User: The target is a bacterial polymerase nucleotidyl transferase domain-containing protein.

Target sequence: MKPSEALRAHRAEIREIVASHHATNVRVFGSSARDEDDEDSDLDLLVDPTPETTFIDLAQIQLQLEALLGVPVDVLTPKALPEKFRARVVADSVPV

Starting nanobody, numbered sequentially along the chain: QVQLVESGGGLVQAGGSLRLSCAASGRTFSPIVEAWFRRAPGKEREFVAAILLPVGETYYTDSVKGRFTISRDHAKNTVSLQMNSLRPEDTAVYYCAAKEMTDELGLYYASWGQGTRVTVSA

Computed backbone of the complex, before any changes:
Amino acid sequence: MKPSEALRAHRAEIREIVASHHATNVRVFGSSARDEDDEDSDLDLLVDPTPETTFIDLAQIQLQLEALLGVPVDVLTPKALPEKFRARVVADSVPV
Amino acid sequence: QVQLVESGGGLVQAGGSLRLSCAASGRTFSPIVEAWFRRAPGKEREFVAAILLPVGETYYTDSVKGRFTISRDHAKNTVSLQMNSLRPEDTAVYYCAAKEMTDELGLYYASWGQGTRVTVSA
């Protein structure tokens, strides 16, 4: 199953997992946002941290989503994106 | 650059057990997550198990819960996957992967192994 297909089948669950770990505004970027992914693609997600968000929260989001979706998942904040491309990637990202 | 090398694969009869190990070499390596994925013949790569190393929490796909156990050996800095009650459906190439945290609270798979083959005969 492509990451984009897995995402579409589980949107509400993805939002719930993200919110339960102190993060907000989950959206997809990269090939899955453009529907250009394949079965070997990672699902690339952006989240906005809150003051309460820890690296453990992000790891728990990622691992719970991987267990749910069965595909590799990357979870980043906007600041983790290379500065040169950050604004474009954020602008082109698609809400989950 | 870190290289991950899987070991422990082989042929086993249904109901049997195998233990896979993932070893890292190269630069100093302090991953946040180590995970196992698998690819069965003609199928997509799928998540199997992961360990969140700082706290020791483990995660499993539903089809392996209760049969597989992921664990770490702190002394050897290795992660292992104990696979019990194996079924023909578990036949696959198994890959270990590791995630490192970026400075800005991002996690991504930085390293993947080349895989070890597990074959479970009926």

All structures and binding effects here are computed predictions, not measurements.

What happens with Leu52Val, Tyr59Phe and Lys99Arg together in the binder?

Expert: In CDR2, Leu52 rests on target Ala59, and Tyr59 on target Leu63 and Gln64. In CDR3, Lys99 contacts the target's Gln62, forms a salt bridge with its Glu66 and hydrogen bonds to its Val73 backbone. The design is predicted to bind far worse. It has no reliable pose, and no single substitution can be blamed. The starting design remains the reference, the best so far, on which each new design is built.

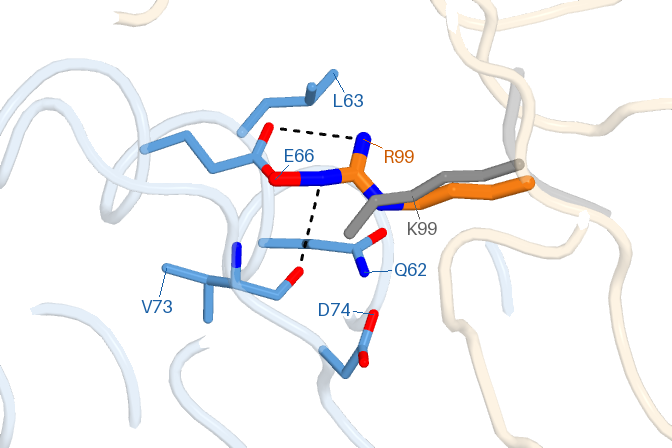
Lys99Arg near target Gln62, Glu66 and Val73, with the old side chain gray, the new one orange and target residues blue. The close-ups each come from a single predicted structure, whose polar contacts are dashed; only those that persist from model to model count as bonds in the text.

User: What about Glu104Gly?

Expert: Glu104 in CDR3 lies against target Lys79 and Ala80, and its backbone hydrogen bonds to target Thr77. The predicted effect is positive, and this design becomes the reference. Glycine only grazes target Ala80, so added contact does not explain the gain. The loop may settle more easily without an acidic side chain here.

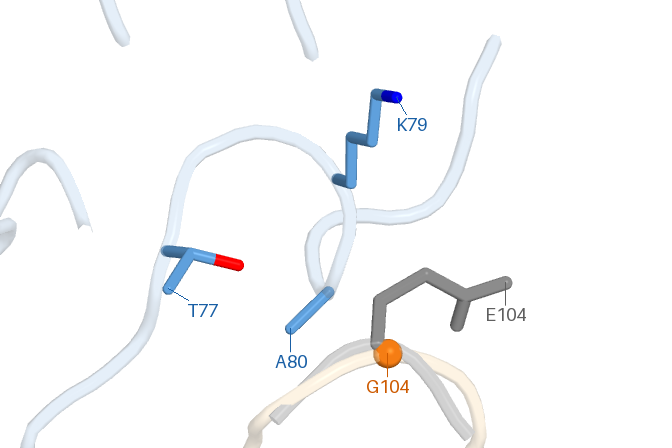
Glu104Gly beside target Thr77, Lys79 and Ala80.

User: How does Tyr59Asp fare?

Expert: Tyr59 covers Leu63 and Gln64 on a target helix. The substitution is strongly disfavored by the calculation, and no dependable pose emerges. A short, charged side chain is probably a poor cover for the target's nonpolar leucine.

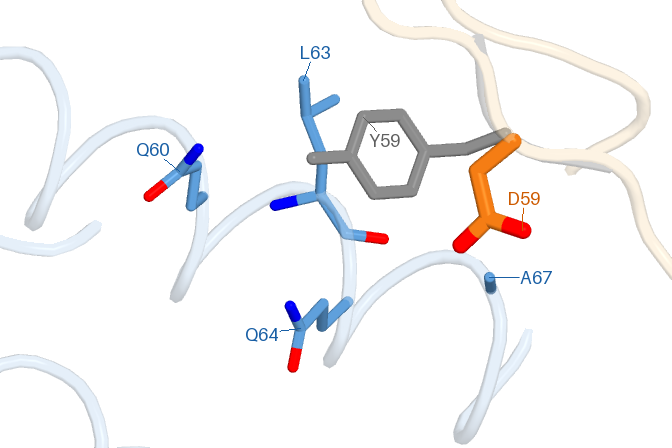
Tyr59Asp laid onto the reference pose, near target Leu63 and Gln64.

User: And Glu57Ile?

Expert: Glu57 in CDR2 hydrogen bonds to target Gln60. This change is predicted to impair binding. Isoleucine cannot make that bond and only brushes the glutamine. Binder Leu52 gains contact with target Ile56, but that apparently does not make up for the lost polar partner.

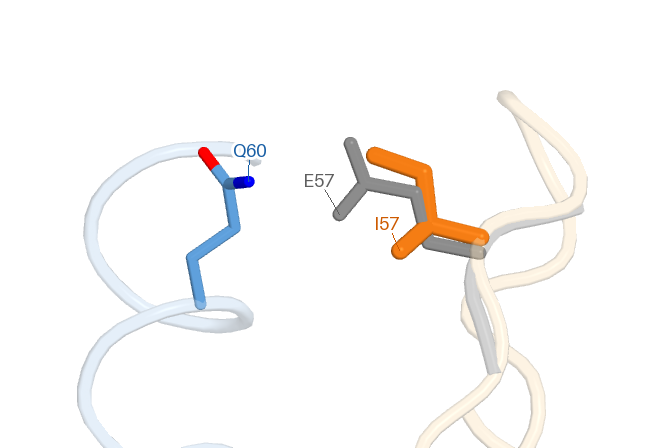
Glu57Ile beside target Gln60.

User: What does Tyr59Ala do?

Expert: It removes the ring that lies on target Leu63 and Gln64. The design is predicted to bind much worse and cannot be placed with confidence. Since alanine brings no charge, losing the ring's packing surface seems to be damaging in itself.

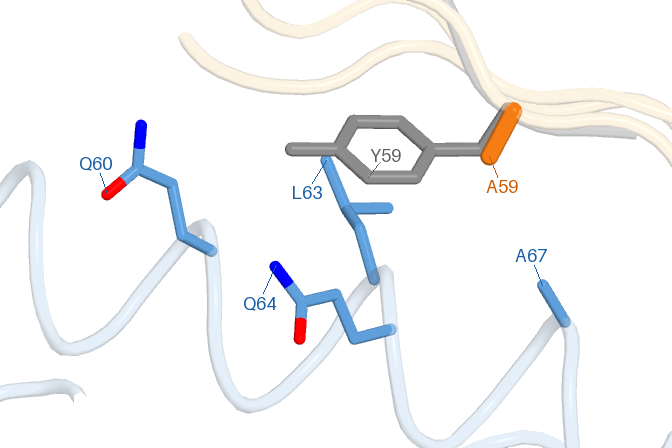
Tyr59Ala laid onto the reference pose, near target Leu63 and Gln64.

User: What about Gly106Leu?

Expert: Gly106 in CDR3 lightly touches target Val75, Leu76 and Ala80. The modelled interface deteriorates sharply. The binder shifts, with leucine against target Phe29, Asp44, Asp74 and Leu76. Binder Ile32, Leu52 and Tyr59 lose their respective contacts with target Phe55, Ala59 and Gln64. The original pose probably has no room for a bulky side chain here, so the new contacts come at the expense of established ones.

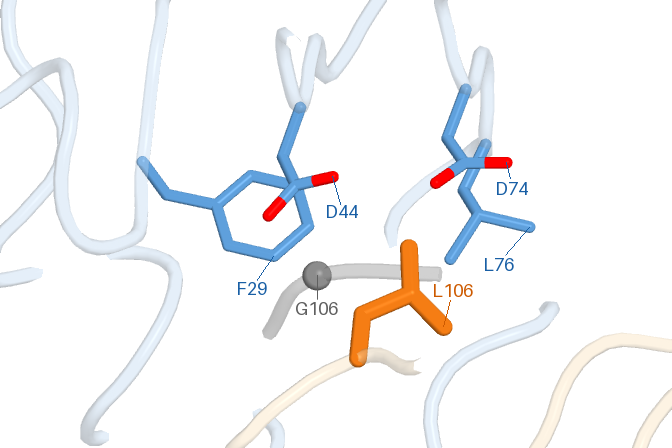
Gly106Leu near target Phe29, Asp44, Asp74 and Leu76, with the old binder laid onto the new pose.

User: And Asp103Pro?

Expert: Asp103 in CDR3 makes only glancing contact with target Lys79 and Ala80. Proline is favored by the calculation and joins the reference. Its own contacts are just as faint, but binder Leu52 now meets target Ile56, and binder Leu107 meets target Leu58. Proline restricts the backbone and may hold the loop in a useful shape, although removing the charge could also matter.

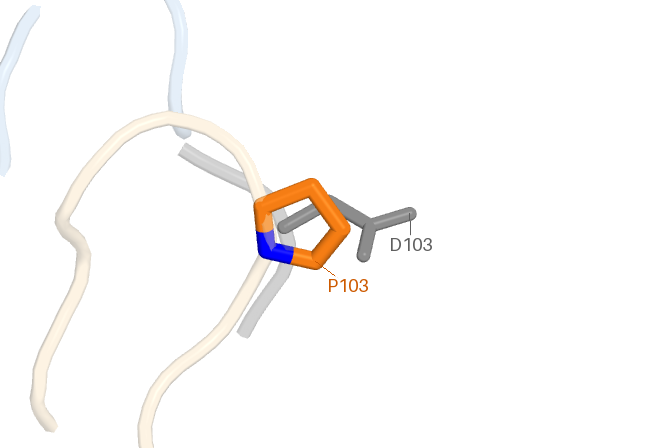
Asp103Pro, with no target residue close enough to be drawn.

User: What comes of Val55Thr, Thr102Leu and Tyr108Arg together?

Expert: Val55 in CDR2 skims target Ile56. In CDR3, Thr102 skims target Ala80, and Tyr108 leans on target Asp74. This design is predicted to bind far better, and all three substitutions enter the reference.

Arg108 keeps the contact with target Asp74 and adds a salt bridge to it. Thr55 sits more firmly on target Ile56, while Leu102 has no consistent partner. Binder Ala50 gains contact with target Leu63, though some contacts disappear, including that of binder Leu105 with target Phe55. Charge pairing is a plausible contributor, but this design cannot separate the three effects.

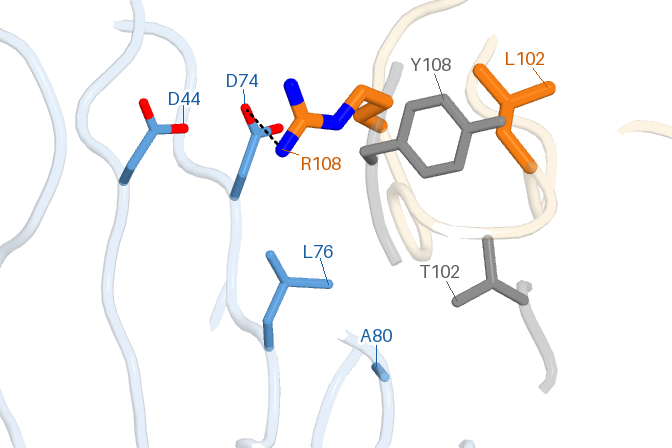
Tyr108Arg and Thr102Leu with target Asp44, Asp74, Leu76 and Ala80.

User: How about Thr55Pro, Gly106Leu and Tyr109Asp?

Expert: Thr55 contacts target Ile56, and Gly106 just reaches target Leu76. Tyr109 in CDR3 lies against target Glu66 and Pro72 and hydrogen bonds to the glutamate. The predicted effect is strongly negative, with no trustworthy pose. Gly106Leu is already damaging alone, and an aspartate near target Glu66 could add charge repulsion.

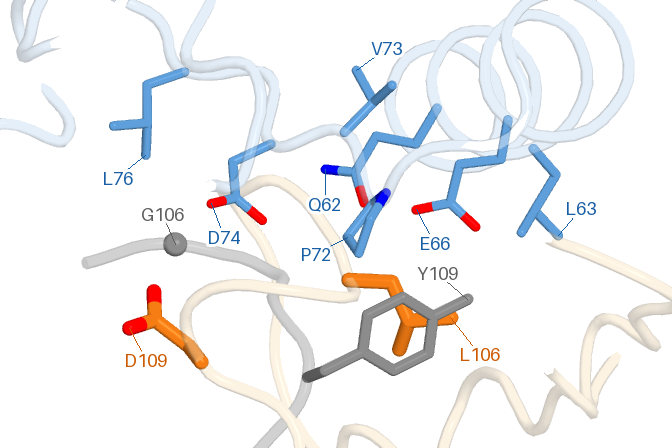
Tyr109Asp and Gly106Leu laid onto the reference pose, near target Glu66, Pro72 and Leu76.

User: What about Met101Leu, Gly104Asp and Leu107Ile?

Expert: All are in CDR3. Met101 rests on target Phe55, and Gly104 grazes target Ala80, Leu81 and Pro82. Leu107 contacts target Ala59 and Gln62, with a backbone hydrogen bond to the latter. The combination is predicted to impair binding.

Leu101 keeps the contact with target Phe55, Asp104 reaches target Thr77, Lys79 and Ala80, and Ile107 adds target Phe55, Leu58 and a backbone bond to Val75. However, binder Arg108 loses its salt bridge and binder Ala50 leaves target Leu63. Those losses may outweigh the additions.

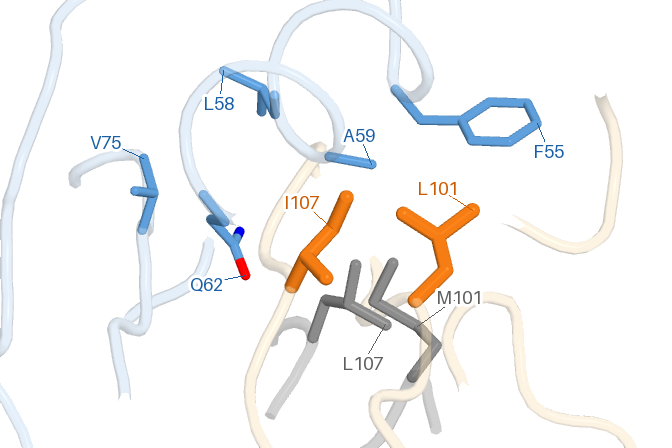
Leu107Ile and Met101Leu with target Phe55, Leu58, Ala59, Gln62 and Val75.

User: And Gly104Asp alone?

Expert: Gly104 has only those light contacts with target Ala80, Leu81 and Pro82. The design is predicted to bind worse. Aspartate lies against target Lys79 and makes a backbone hydrogen bond to target Thr77, much like the original glutamate, while binder Ala50 loses target Leu63. Both acidic residues trail glycine despite touching more of the target, which suggests that loop freedom matters more here than direct contact.

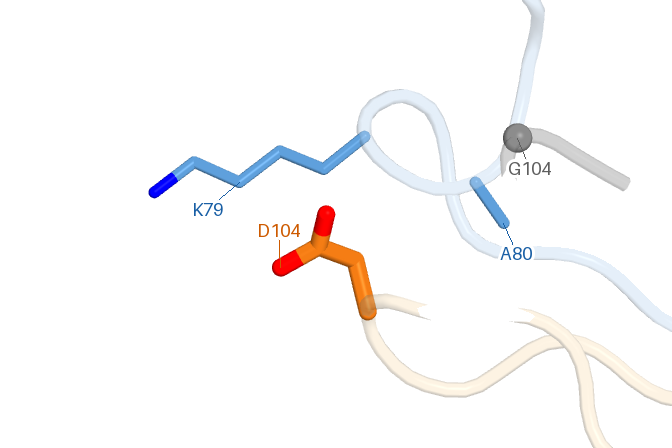
Gly104Asp near target Lys79 and Ala80, with the old binder laid onto the new pose.

User: What does Ile32Ala do?

Expert: Ile32 in CDR1 sits against target Phe55. The modelled interface deteriorates. Alanine makes no lasting target contact, and binder Arg108 loses its salt bridge, although binder Leu102 gains target Leu76 and Ala80. A methyl group is probably too short to reach the target's aromatic ring.

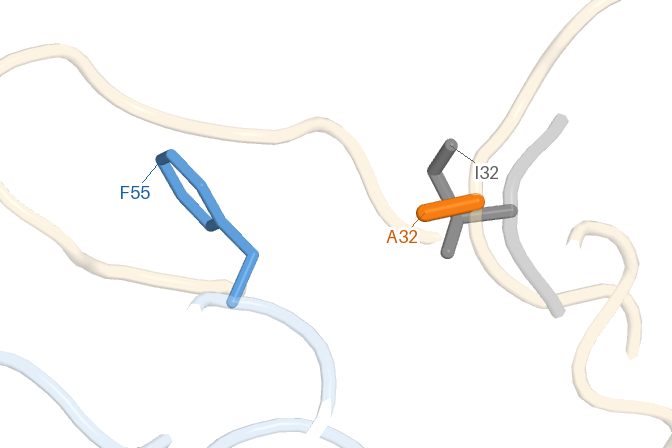
Ile32Ala beside target Phe55.

User: How does Lys99Tyr fare?

Expert: Lys99 forms a salt bridge with target Glu66 and hydrogen bonds to the target's Gln62 and Val73 backbone. Tyrosine is strongly disfavored by the calculation, leaving no reliable pose. A rigid, neutral ring is unlikely to replace a flexible chain whose charged tip serves several polar partners at once.

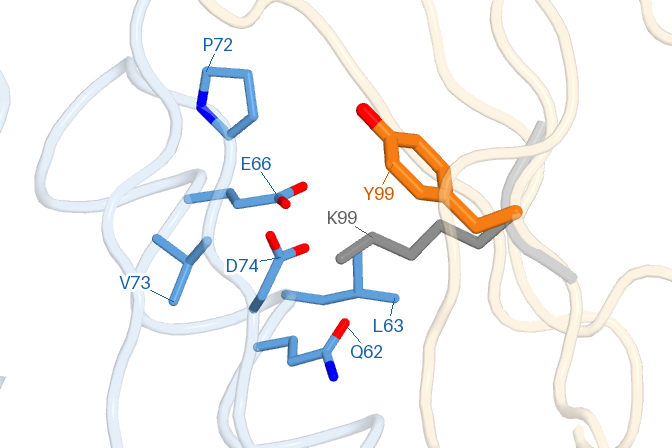
Lys99Tyr laid onto the reference pose, near target Gln62, Glu66 and Val73.

User: What about Tyr59Val?

Expert: In the reference, Tyr59 still lies across target Leu63 and Gln64. The predicted effect is negative. Valine keeps target Leu63 and trades Gln64 for Ala67, while binder Leu107 loses its hold on target Gln62. The penalty is smaller than with alanine or aspartate, possibly because valine preserves some nonpolar cover for the helix.

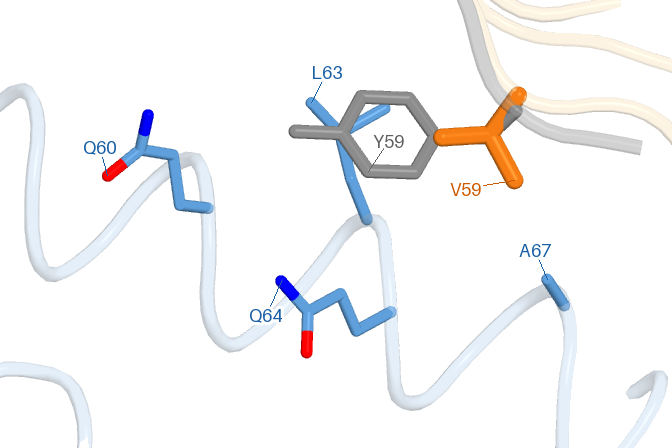
Tyr59Val with target Gln60, Leu63, Gln64 and Ala67.

User: And Val33Ile, Glu57Tyr and Tyr109Ala together?

Expert: Val33 in CDR1 touches target Leu63, Glu57 bonds to target Gln60, and Tyr109 engages target Glu66 and Pro72. This set is predicted to impair binding severely. Ile33 adds contact with target Ala59, but Tyr57 hardly reaches target Gln60, and Ala109 only brushes target Asp74. Losing the hydrogen bonds at both sites, along with the packing of Tyr109, is a likely cause, though each substitution's share is unknown.

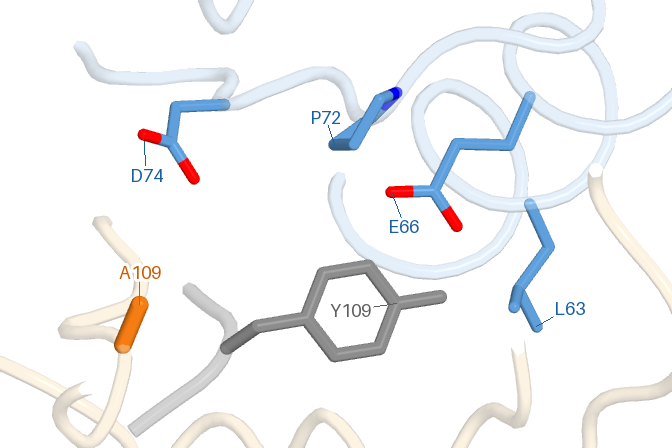
Tyr109Ala with target Leu63, Glu66, Pro72 and Asp74.

User: What happens with Tyr59Ser?

Expert: A small polar side chain replaces the ring on target Leu63 and Gln64. The design is predicted to bind far worse. Serine touches target Leu63 and hydrogen bonds to its backbone, but binder Ala50 loses that leucine and binder Leu107 loses its bond to target Gln62. A new hydrogen bond apparently cannot replace the ring's broad surface.

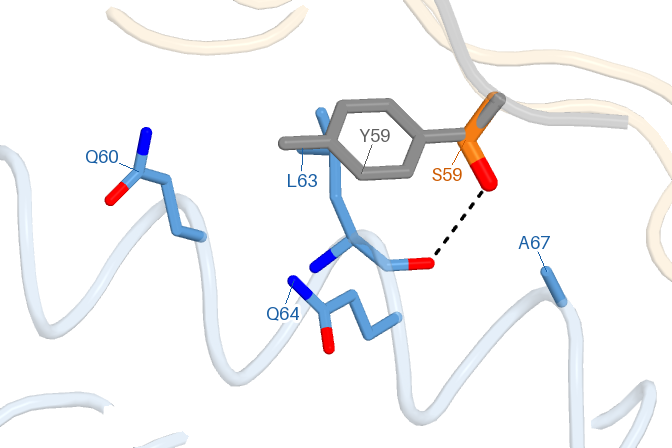
Tyr59Ser with target Gln60, Leu63, Gln64 and Ala67.

User: How about Arg108Tyr?

Expert: Arg108 lies against target Asp74 and forms a salt bridge with it. Restoring the starting tyrosine is disfavored by the calculation. Tyrosine still touches the aspartate but cannot pair with its charge, and binder Ala50 loses target Leu63. This isolates a contribution from arginine, probably electrostatic, without showing that it explains the whole gain of the earlier triple substitution.

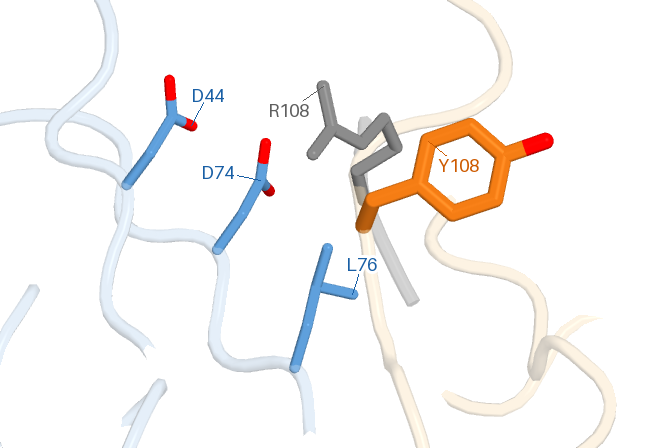
Arg108Tyr with target Asp44, Asp74 and Leu76.

User: What about Ile32Asn, Leu52Ile and Leu107Ile?

Expert: Ile32 contacts target Phe55, Leu52 contacts target Ala59, and Leu107 meets target Ala59 and Gln62. The modelled interface deteriorates. Asn32 still touches target Phe55, and both isoleucines reach more target residues than the leucines do, but binder Arg108 loses its salt bridge. That loss, or a polar amide against the aromatic ring, may be responsible.

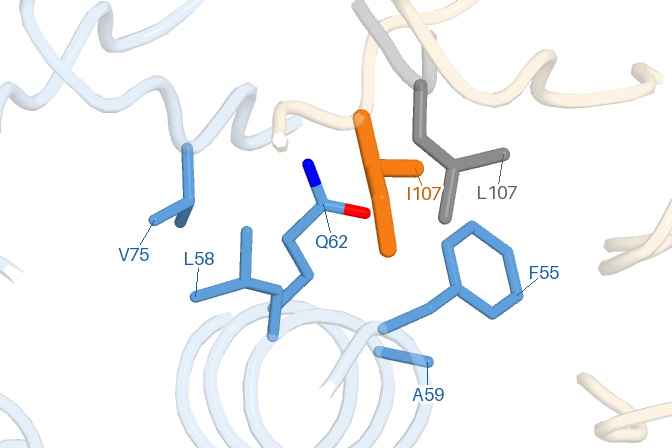
Leu107Ile with target Phe55, Leu58, Ala59, Gln62 and Val75.

User: And Gly104Tyr, Leu107Val and Arg108Leu?

Expert: Gly104 skims target Ala80, Leu81 and Pro82, Leu107 engages target Ala59 and Gln62, and Arg108 pairs with target Asp74. The predicted effect is strongly negative. The binder moves, leaving Tyr104 without a stable partner, Val107 just touching target Leu76, and Leu108 resting on that same residue. Binder Leu52 and Thr55 lose their helix contacts, and binder Tyr109 loses its bond to target Glu66. Changing these CDR3 residues together seems to unsettle the wider interface.

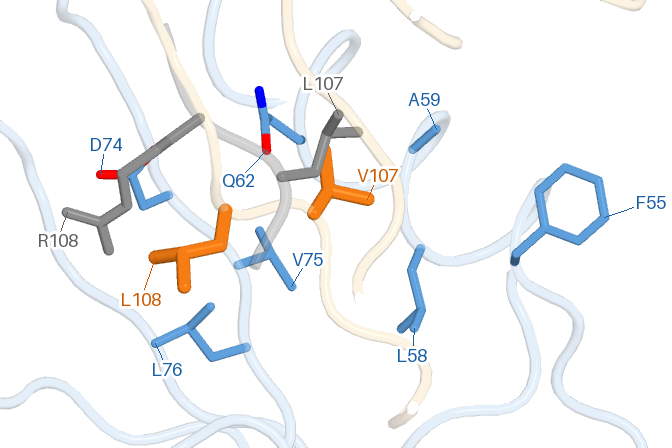
Leu107Val and Arg108Leu with target Ala59, Gln62, Asp74 and Leu76.

User: Which design is best overall?

Expert: The reference carrying Val55Thr, Thr102Leu, Asp103Pro, Glu104Gly and Tyr108Arg. It is predicted to bind far better than the start, and its interface is modelled with confidence.

Its sequence is: QVQLVESGGGLVQAGGSLRLSCAASGRTFSPIVEAWFRRAPGKEREFVAAILLPTGETYYTDSVKGRFTISRDHAKNTVSLQMNSLRPEDTAVYYCAAKEMLPGLGLRYASWGQGTRVTVSA

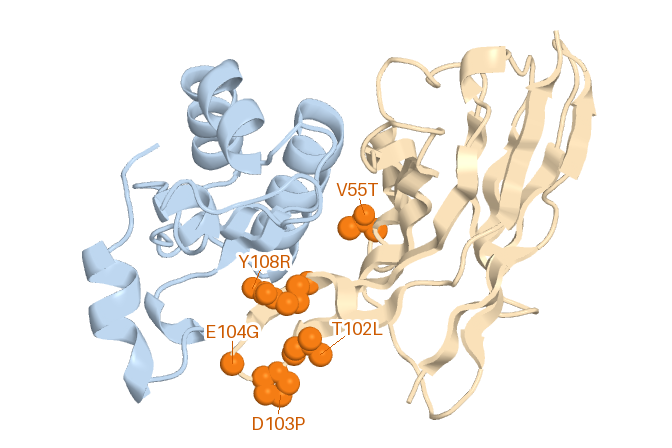
The whole final complex, with the target pale blue, the binder pale orange and side chains that differ from the start as orange spheres.

User: What does this target want from a binder?

Expert: The predictions favor nonpolar cover for the target's helical face from Phe55 to Leu63. At binder position 59, tyrosine does best, valine is a partial substitute, and alanine, serine and aspartate cost far more. Binder position 32 does better with isoleucine than with alanine against target Phe55.

They also favor matched polar partners: binder Lys99 and Arg108 for target Glu66 and Asp74, respectively, and binder Glu57 for target Gln60. Binder Tyr109 appears to help at target Glu66 and Pro72, though it is changed only in combinations. The binder's framework adds untested contacts, including Phe37 and Trp112 on target Pro72 and Arg39 with target Asp40.

In CDR3, the calculation prefers proline at 103 and glycine at 104 and 106, probably for the loop shape they allow. It disfavors acidic residues at 104, leucine's bulk at 106 and tyrosine in place of either positive charge at 99 or 108. Extra contacts bring no predicted benefit in these designs when they displace the helix packing or the salt bridge to target Asp74.